# Side-chain preferences of a minibinder against a MEDS domain protein

The target was a MEDS domain-containing protein from a Candidatus Bathyarchaeota archaeon, possibly a single domain of that protein.

Target sequence: MSGSYSLRDMVRFIRELAPKRNILLFHSDLEAKKKILLSYLSSSISKGHLGIYIAGEESLEQIENYITKYSRELIDRGLLKILSWDLLHHILYDWRNIVETWGKFIEECVERNLKNPRICSEMDILHKYLQSRRLIEWERLLHERLEIPSLGICSYNVETLINRREYDMLDLIKVHEYTIVTKAESAFVIHM

The site spanned helices and β-strands of the target. The 64-residue minibinder met it with two helices, a C-terminal strand and adjoining loops.

Starting design: MKKKKKEKVLKELVKLIILFFFKLAKDGDDDGDDEEKKKLKKVKKKIEKIAKENGNVKIFFIIP

Predicted starting complex, target first:
Amino acid sequence: MSGSYSLRDMVRFIRELAPKRNILLFHSDLEAKKKILLSYLSSSISKGHLGIYIAGEESLEQIENYITKYSRELIDRGLLKILSWDLLHHILYDWRNIVETWGKFIEECVERNLKNPRICSEMDILHKYLQSRRLIEWERLLHERLEIPSLGICSYNVETLINRREYDMLDLIKVHEYTIVTKAESAFVIHM
Amino acid sequence: MKKKKKEKVLKELVKLIILFFFKLAKDGDDDGDDEEKKKLKKVKKKIEKIAKENGNVKIFFIIP
């Protein structure tokens, strides 16, 4: 009898991993992904972190619907920030801009006496701005060389990755410590 | 040397991940095919076998 996980169980599992790098999330369900990411951020905020959700263009309205129902207070208090790759994609062309942007989040946390940022990103839209090779290089740079003290979840839709060639999936797994693969409330984790 | 063996394991794992997603996605209708459920259980068992046999790559199922 195979078990299924609850949203609370997934968020607790992610929190207890205590990763040193961002967690890679492979999914096939937009609704489940948003619930996982927002619940992880809400849990992180309750622990004293600044929460940041970087959305793709298609999900901003959907995220706003969830936020109105579950997270409006956190946004109003500046504890949860909703950002868009439409506004941020320019930073991806120069790693110095990435360092500056993440650095500003960390500086805000220091000034407001918050713990280091927790950042969840919807990565699928980035194919509009970056070729696959640059996306992998971005992930590697963030995780392996910069050692920025922020953690979170980078999410990818598996159907999108397959349509753009599975070699990106392998390369992504290689540069992450933990990969969570989830579909229909079943999940497993690859620890590298 | 170790790098080549680890790469082969990861390539097999990626194939199993794709099967995991496509077996669930291709049916579109979840109430139908006992044969497809058997295939998904086989894919999960293969993933579990890889987890048991490879100490450098660990695989855990999240179970409530």
């Amino acid at each position: 009898m195979s078990g299924s996980y609850s949203l609370r169980d997934m968020v607790r599992f992610i929190r207890e991993l205590a990763p040193k790098r961002n967690i890679l999330l492979f999914h096939s369900d937009l609704e489940a992904k948003k619930k996982i990411l927002l619940s992880y951020l809400s849990s992180s905020i309750s622990k004293g972190h600044l929460g940041i959700y970087i959305a793709g263009e298609e999900s901003l309205e959907q995220i706003e619907n969830y936020i109105t129902k579950y997270s409006r207070e956190l946004i109003d208090r500046g504890l949860l920030k909703i950002l868009s790759w439409d506004l941020l994609h320019h930073i991806l062309y120069d790693w110095r801009n990435i360092v500056e942007t993440w650095g500003k989040f960390i500086e805000e946390c220091v000034e407001r006496n918050l713990k280091n940022p927790r950042i969840c990103s919807e990565m699928d839209i980035l194919h509009k701005y970056l070729q696959s090779r640059r996306l992998i290089e971005w992930e590697r740079l963030l995780h392996e060389r910069l050692e920025i003290p922020s953690l979170g979840i980078c999410s990818y839709n598996v159907e999108t990755l397959i349509n753009r060639r599975e070699y990106d999936m392998l390369d992504l797994i290689k540069v992450h410590e933990y990969t969570i693969v989830t579909k229909a409330e079943s999940a497993f984790v690859i620890h590298m | 040397m170790k790098k080549k063996k680890k790469e082969k394991v990861l390539k097999e794992l990626v194939k199993l991940i794709i099967l995991f997603f496509f077996k669930l996605a291709k049916d579109g209708d979840d109430d139908g095919d006992d044969e497809e459920k058997k295939k998904l259980k086989k894919v999960k068992k293969k993933i579990e076998k890889i987890a048991k046999e490879n100490g450098n790559v660990k695989i855990f199922f999240i179970i409530p």

All structures and binding effects described here were computed, and none is an experimental finding. Each step applied mutations to the working design, the best binder up to that point, and was compared with it.

## The first helix and its neighbors

Step 1, L10M/F22Y/V57W, was disfavored by the calculation. Binder Leu10 had rested against target Leu170, Lys174 and Met192, and binder Phe22 against target Ile162, while binder Val57 had only grazed the site. The variant could not be placed reliably, so no single mutation could be blamed.

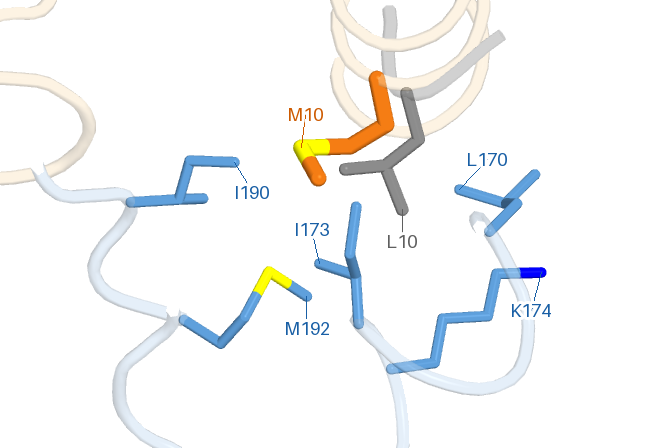
L10M near target Leu170, Lys174 and Met192, with the old side chain in gray, the new one in orange and target residues in blue. Here and below, any dashes link polar atoms that lie close in one sampled model; the text follows the consensus of the predictions, so the two can differ.

In step 2, F21Y/I47M left predicted binding about the same and was not kept. Binder Tyr21 retained most of the phenylalanine's packing and formed hydrogen bonds to the backbone of target Phe26, His27 and Thr182. Binder Met47 still met target Phe188. The new bonds may only have repaid the cost of removing a hydroxyl from water.

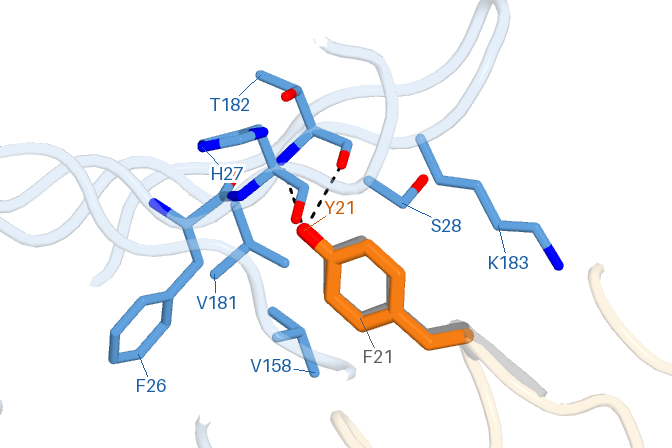
F21Y among target Phe26, His27, Val181 and Thr182.

I47R/I62L, in step 3, gave a poorer predicted binder. Binder Ile47 had contacted target Phe188, and binder Ile62 had lain among target Met10, Phe13, Ala187 and Val189. No dependable complex emerged. Placing a charge at a hydrophobic contact was a plausible cause, although the reshaped side chain at 62 could have contributed.

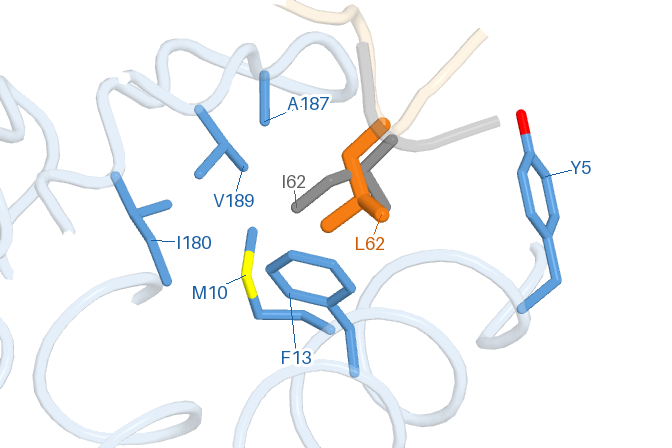
I62L beside target Met10, Phe13, Ala187 and Val189.

Step 4 introduced K11F/L13S/F21A and was predicted to diminish binding. Binder Lys11 had touched target Leu170, binder Leu13 had covered target Ile190, and binder Phe21 had occupied a patch around target His27, Val158 and Val181. The variant's position was uncertain, but shrinking two hydrophobic side chains probably removed useful packing.

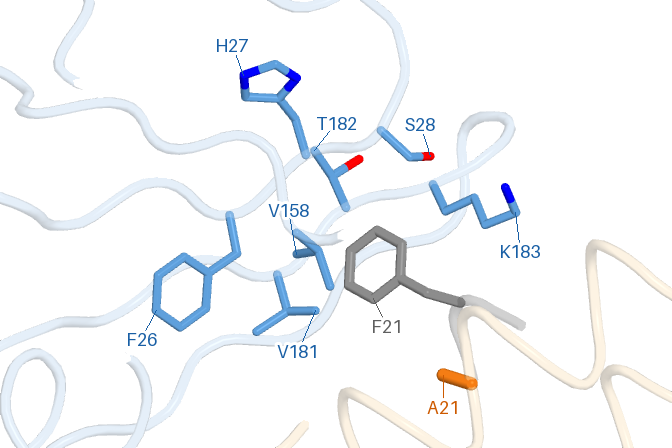
F21A, overlaid on the earlier design's pose, with target His27, Val158 and Val181.

The ranking hardly moved with A25V/I59A in step 5. Both binder positions were peripheral: Val25 lost a faint contact with target Lys183, and Ala59 merely brushed target Val189, where isoleucine had also skimmed its neighbors. Little contact was at stake, which may explain the neutral result, and the pair was set aside.

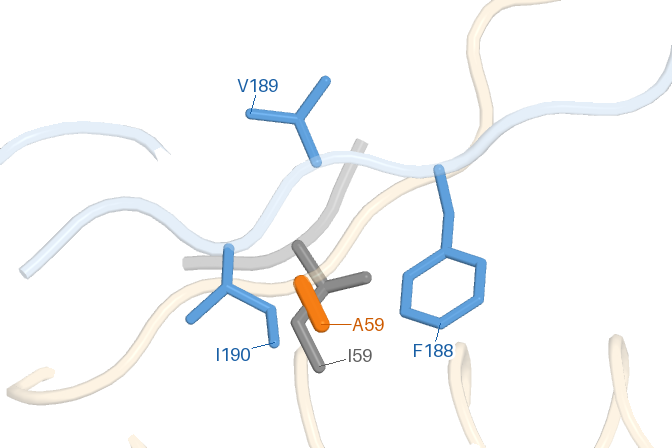
I59A next to target Phe188, Val189 and Ile190.

Step 6, F20Y/L24T, was neither favored nor disfavored. Binder Tyr20 kept the contact with target Lys183 but lost those with target Val181 and Phe188, while binder Thr24 replaced packing against that lysine with a hydrogen bond. Loss and gain may have cancelled. The starting sequence remained the working design.

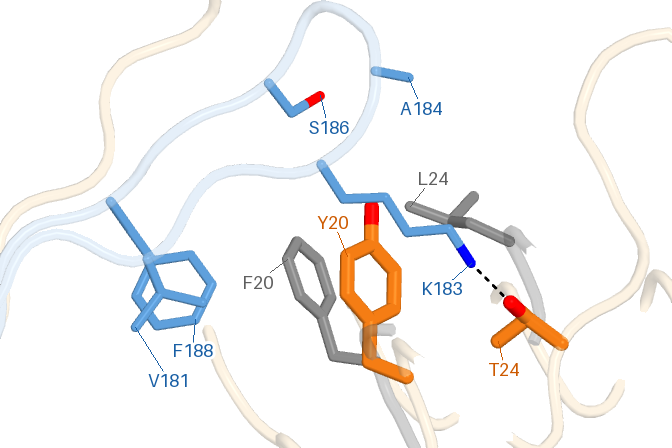
F20Y/L24T with target Val181, Lys183 and Phe188.

In step 7, L10V/I47L ranked far higher and became the working design. Binder Val10 stayed against target Leu170 and Lys174 and exchanged target Met192 for Ile173. Binder Leu47 preserved the contact with target Phe188. Elsewhere, binder Lys6, Glu7 and Ile17 gained contacts with target Met192, Leu170 and Phe26, respectively. The shorter valine may have let the helix settle more snugly, but neither mutation was tested alone.

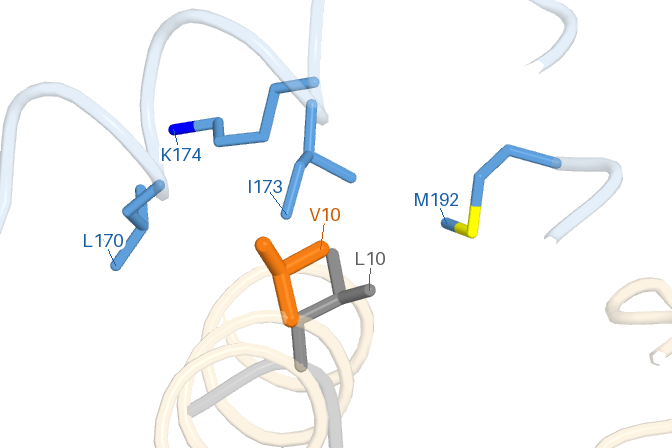
L10V against target Leu170, Ile173, Lys174 and Met192.

## The paired strand and the middle of the helix

I62N/P64S, in step 8, was expected to reduce affinity. Binder Ile62 had packed among target Tyr5, Met10, Phe13, Ala187 and Val189, with a backbone hydrogen bond to Ala187, and binder Pro64 had lain along target Gly3 to Tyr5. Neither replacement held a lasting contact, and binder Ile63 took over target Met10 and Phe13. This shift suggested that the patch preferred a larger, less polar partner than asparagine.

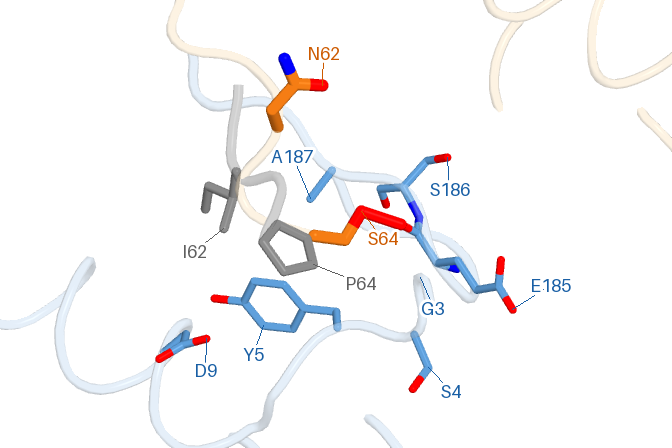
I62N/P64S near target Gly3, Ser4, Tyr5 and Ala187.

Step 9, V14I/I18V, ranked far lower. Binder Ile14 added target Ile173 to its contacts with Met169 and Leu170, and binder Val18 met target Ile162, so local packing did not explain the drop. However, the salt bridge from binder Glu7 to target Lys174 disappeared, as did contacts of binder Val10 with that lysine and binder Ile59 with target Ile190. These conservative mutations may have shifted how the helix sat.

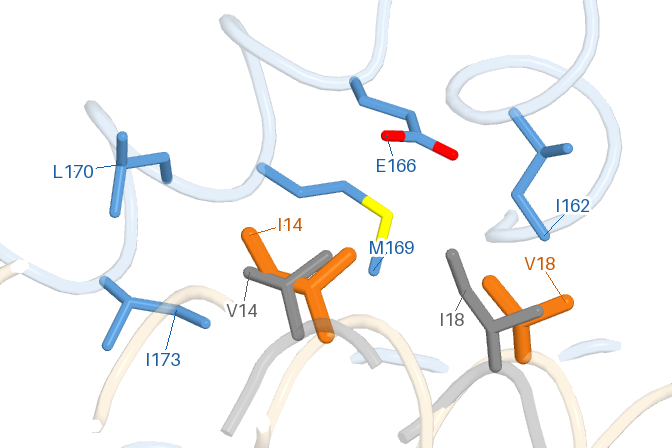
V14I/I18V facing target Ile162, Met169, Leu170 and Ile173.

The calculation favored F21L/F60T/I62Y in step 10, and all three mutations were carried forward. Binder Leu21 covered less of its patch but kept target His27, Val158 and Val181, and its backbone hydrogen bond moved from target Lys183 to Ser28. Binder Thr60 gave up packing with target Phe13 and Val189 while retaining the backbone bond to Val189.

Binder Tyr62 likewise stayed bonded to target Ala187, and traded target Tyr5 and Phe13 for Ser6 and Asp9. A ring with a polar tip may suit this border between hydrophobic and polar surface, although its share of the gain was not isolated.

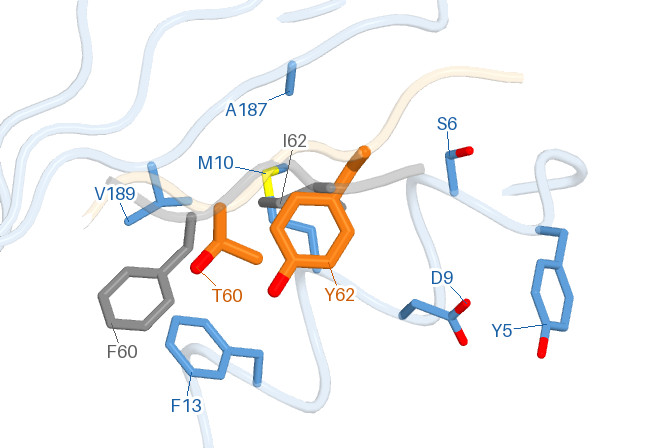
F60T/I62Y with target Ser6, Asp9, Met10, Phe13 and Val189.

## Around the target's Val181 and Phe188

Step 11, F20H/L47I, produced a much poorer predicted binder with no trustworthy placement. Binder Phe20 had spanned target Val181, Thr182, Lys183, Ser186 and Phe188, the last shared with binder Leu47. Isoleucine at 47 had supported a defined complex in the starting design, which cast suspicion on the smaller, more polar histidine. The reversion could also have undone part of the gain from step 7.

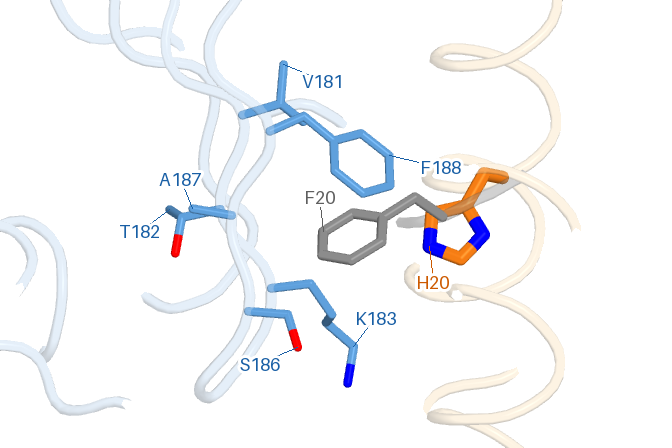
F20H beside target Val181, Lys183 and Phe188.

In step 12, F20V/K58N/T60L was strongly disfavored, and its binding geometry was unresolved. Binder Lys58 and Thr60 had bonded to target His191 and Val189 through backbone atoms, which their replacements also offer. Loss of the broad ring at binder position 20 therefore seemed the likelier cause, though asparagine is also a poor strand former.

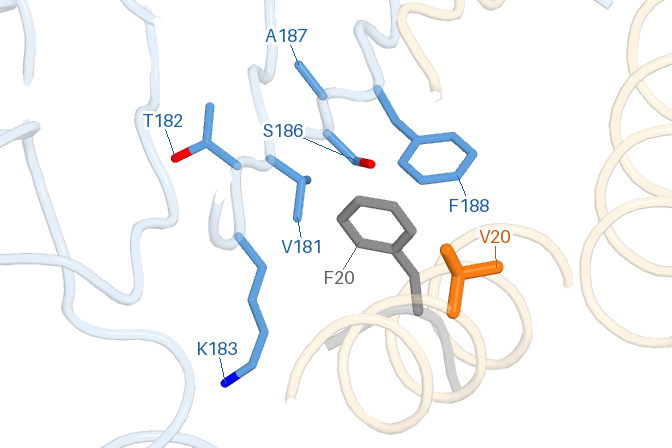
F20V near target Val181, Ser186 and Phe188.

I17K/L24Q, in step 13, was predicted to diminish binding sharply. Binder Ile17 had sat among target Phe26, Met169, Val181 and Phe188, whereas binder Leu24 scarcely reached target Lys183. The variant had no convincing bound arrangement, probably because lysine brought a charge into a hydrophobic cluster.

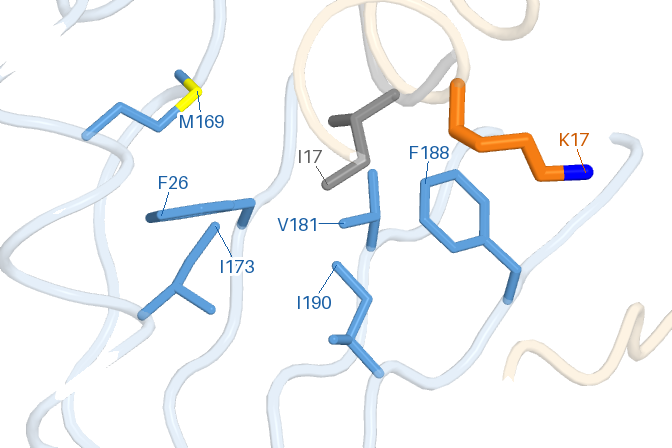
I17K among target Phe26, Met169, Val181 and Phe188.

## The flanks and loops

Step 14, V14Y/F61W, ranked about level with the working design and was not adopted. Binder Tyr14 kept target Met169 and reached target Glu166 and Leu170, while binder Trp61 stayed on target Phe188. Both positions apparently had room for larger residues, so bulk at 14 alone was unlikely to explain step 9.

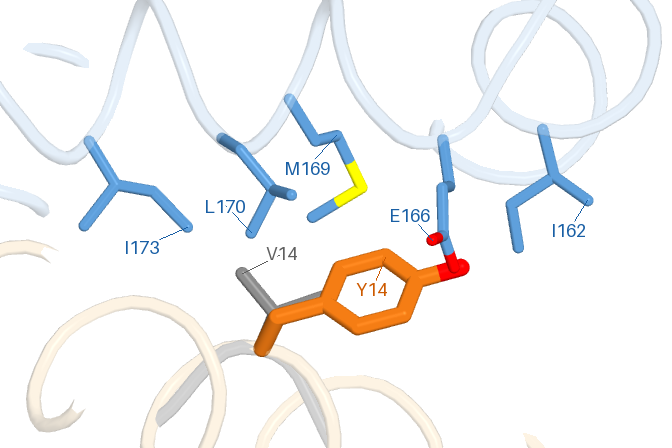
V14Y alongside target Glu166, Met169 and Leu170.

Little change in affinity was expected from V57L/K58T in step 15, and the working design stood. Binder Leu57 touched target Met192 more lightly than valine had, and binder Thr58 maintained the backbone hydrogen bond to target His191. This was consistent with position 58 acting mainly through its backbone.

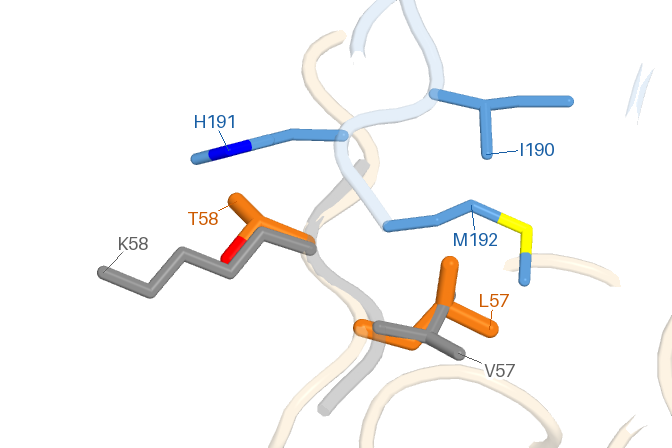
V57L/K58T beside target Ile190, His191 and Met192.

Step 16, F22L/L47Y, was expected to reduce affinity greatly. Binder Phe22 had covered target Ser28, Val158, Glu159 and Ile162 from its loop, and binder Leu47 had leaned on target Phe188. The new complex could not be modelled with confidence. Leucine may have covered too little surface, or tyrosine may have crowded the second helix.

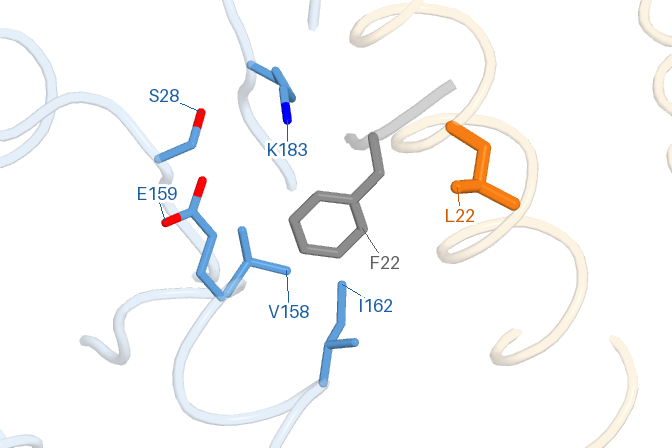
F22L with target Ser28, Val158, Glu159 and Ile162.

In step 17, K5E/I63D was predicted to boost binding and was retained. Binder position 5 had no persistent target contact before or after. Binder Ile63 had only skimmed target Ser186 and Ala187, whereas Asp63 formed a backbone hydrogen bond with target Tyr5. Binder Leu21 lost its packing against target Ser28. The new bond, or less positive charge on this lysine-rich binder, may have helped, but the mutations were not separated.

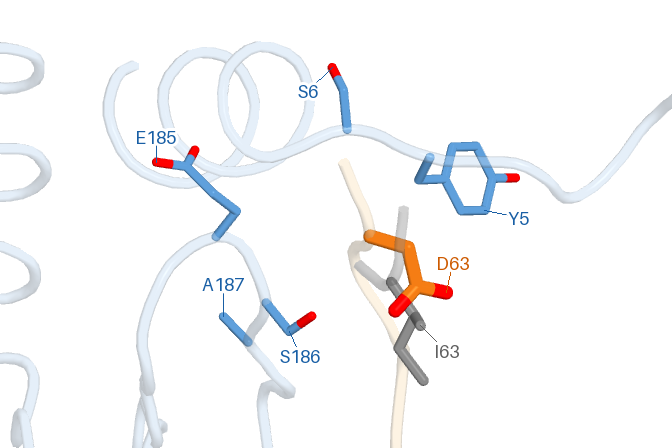
I63D near target Tyr5, Ser186 and Ala187.

## The whole interface

The design from step 17 was the best overall. It carried K5E/L10V/F21L/I47L/F60T/I62Y/I63D, ranked far higher than the start and had a confidently predicted interface.

Final design: MKKKEKEKVVKELVKLIILFLFKLAKDGDDDGDDEEKKKLKKVKKKLEKIAKENGNVKITFYDP

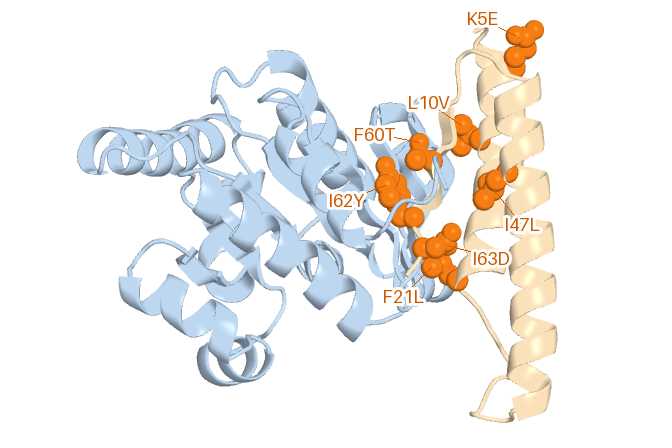
The final complex, with the target in pale blue, the binder in pale orange and side chains that differ from the start as orange spheres.

The predictions favored a hydrophobic helix face with side chains sized to their positions. On the binder, this meant a compact Val10 against the target helix bearing Leu170 and Ile173, a nonpolar Ile17, and broad rings at Phe20 and the nearby loop residue Phe22. Binder position 21 accepted leucine, phenylalanine or tyrosine, and position 47 suited an aliphatic residue such as leucine against target Phe188. Binder Glu7 added a salt bridge to target Lys174.

They also favored a binder strand paired through backbone atoms at 58, 60 and 62 with target His191, Val189 and Ala187. Threonine sufficed at 58 and 60, while the best design placed tyrosine at 62 and aspartate at 63, beside the target's N-terminal segment.

Disfavored designs included those with positive charge at binder position 17 or 47, smaller replacements for Phe20 or Phe22, very small residues at 13 and 21, tyrosine at 47, small polar residues at 62 and 64, or the V14I/I18V pair. Because every step combined mutations, these preferences for individual positions remained inferences.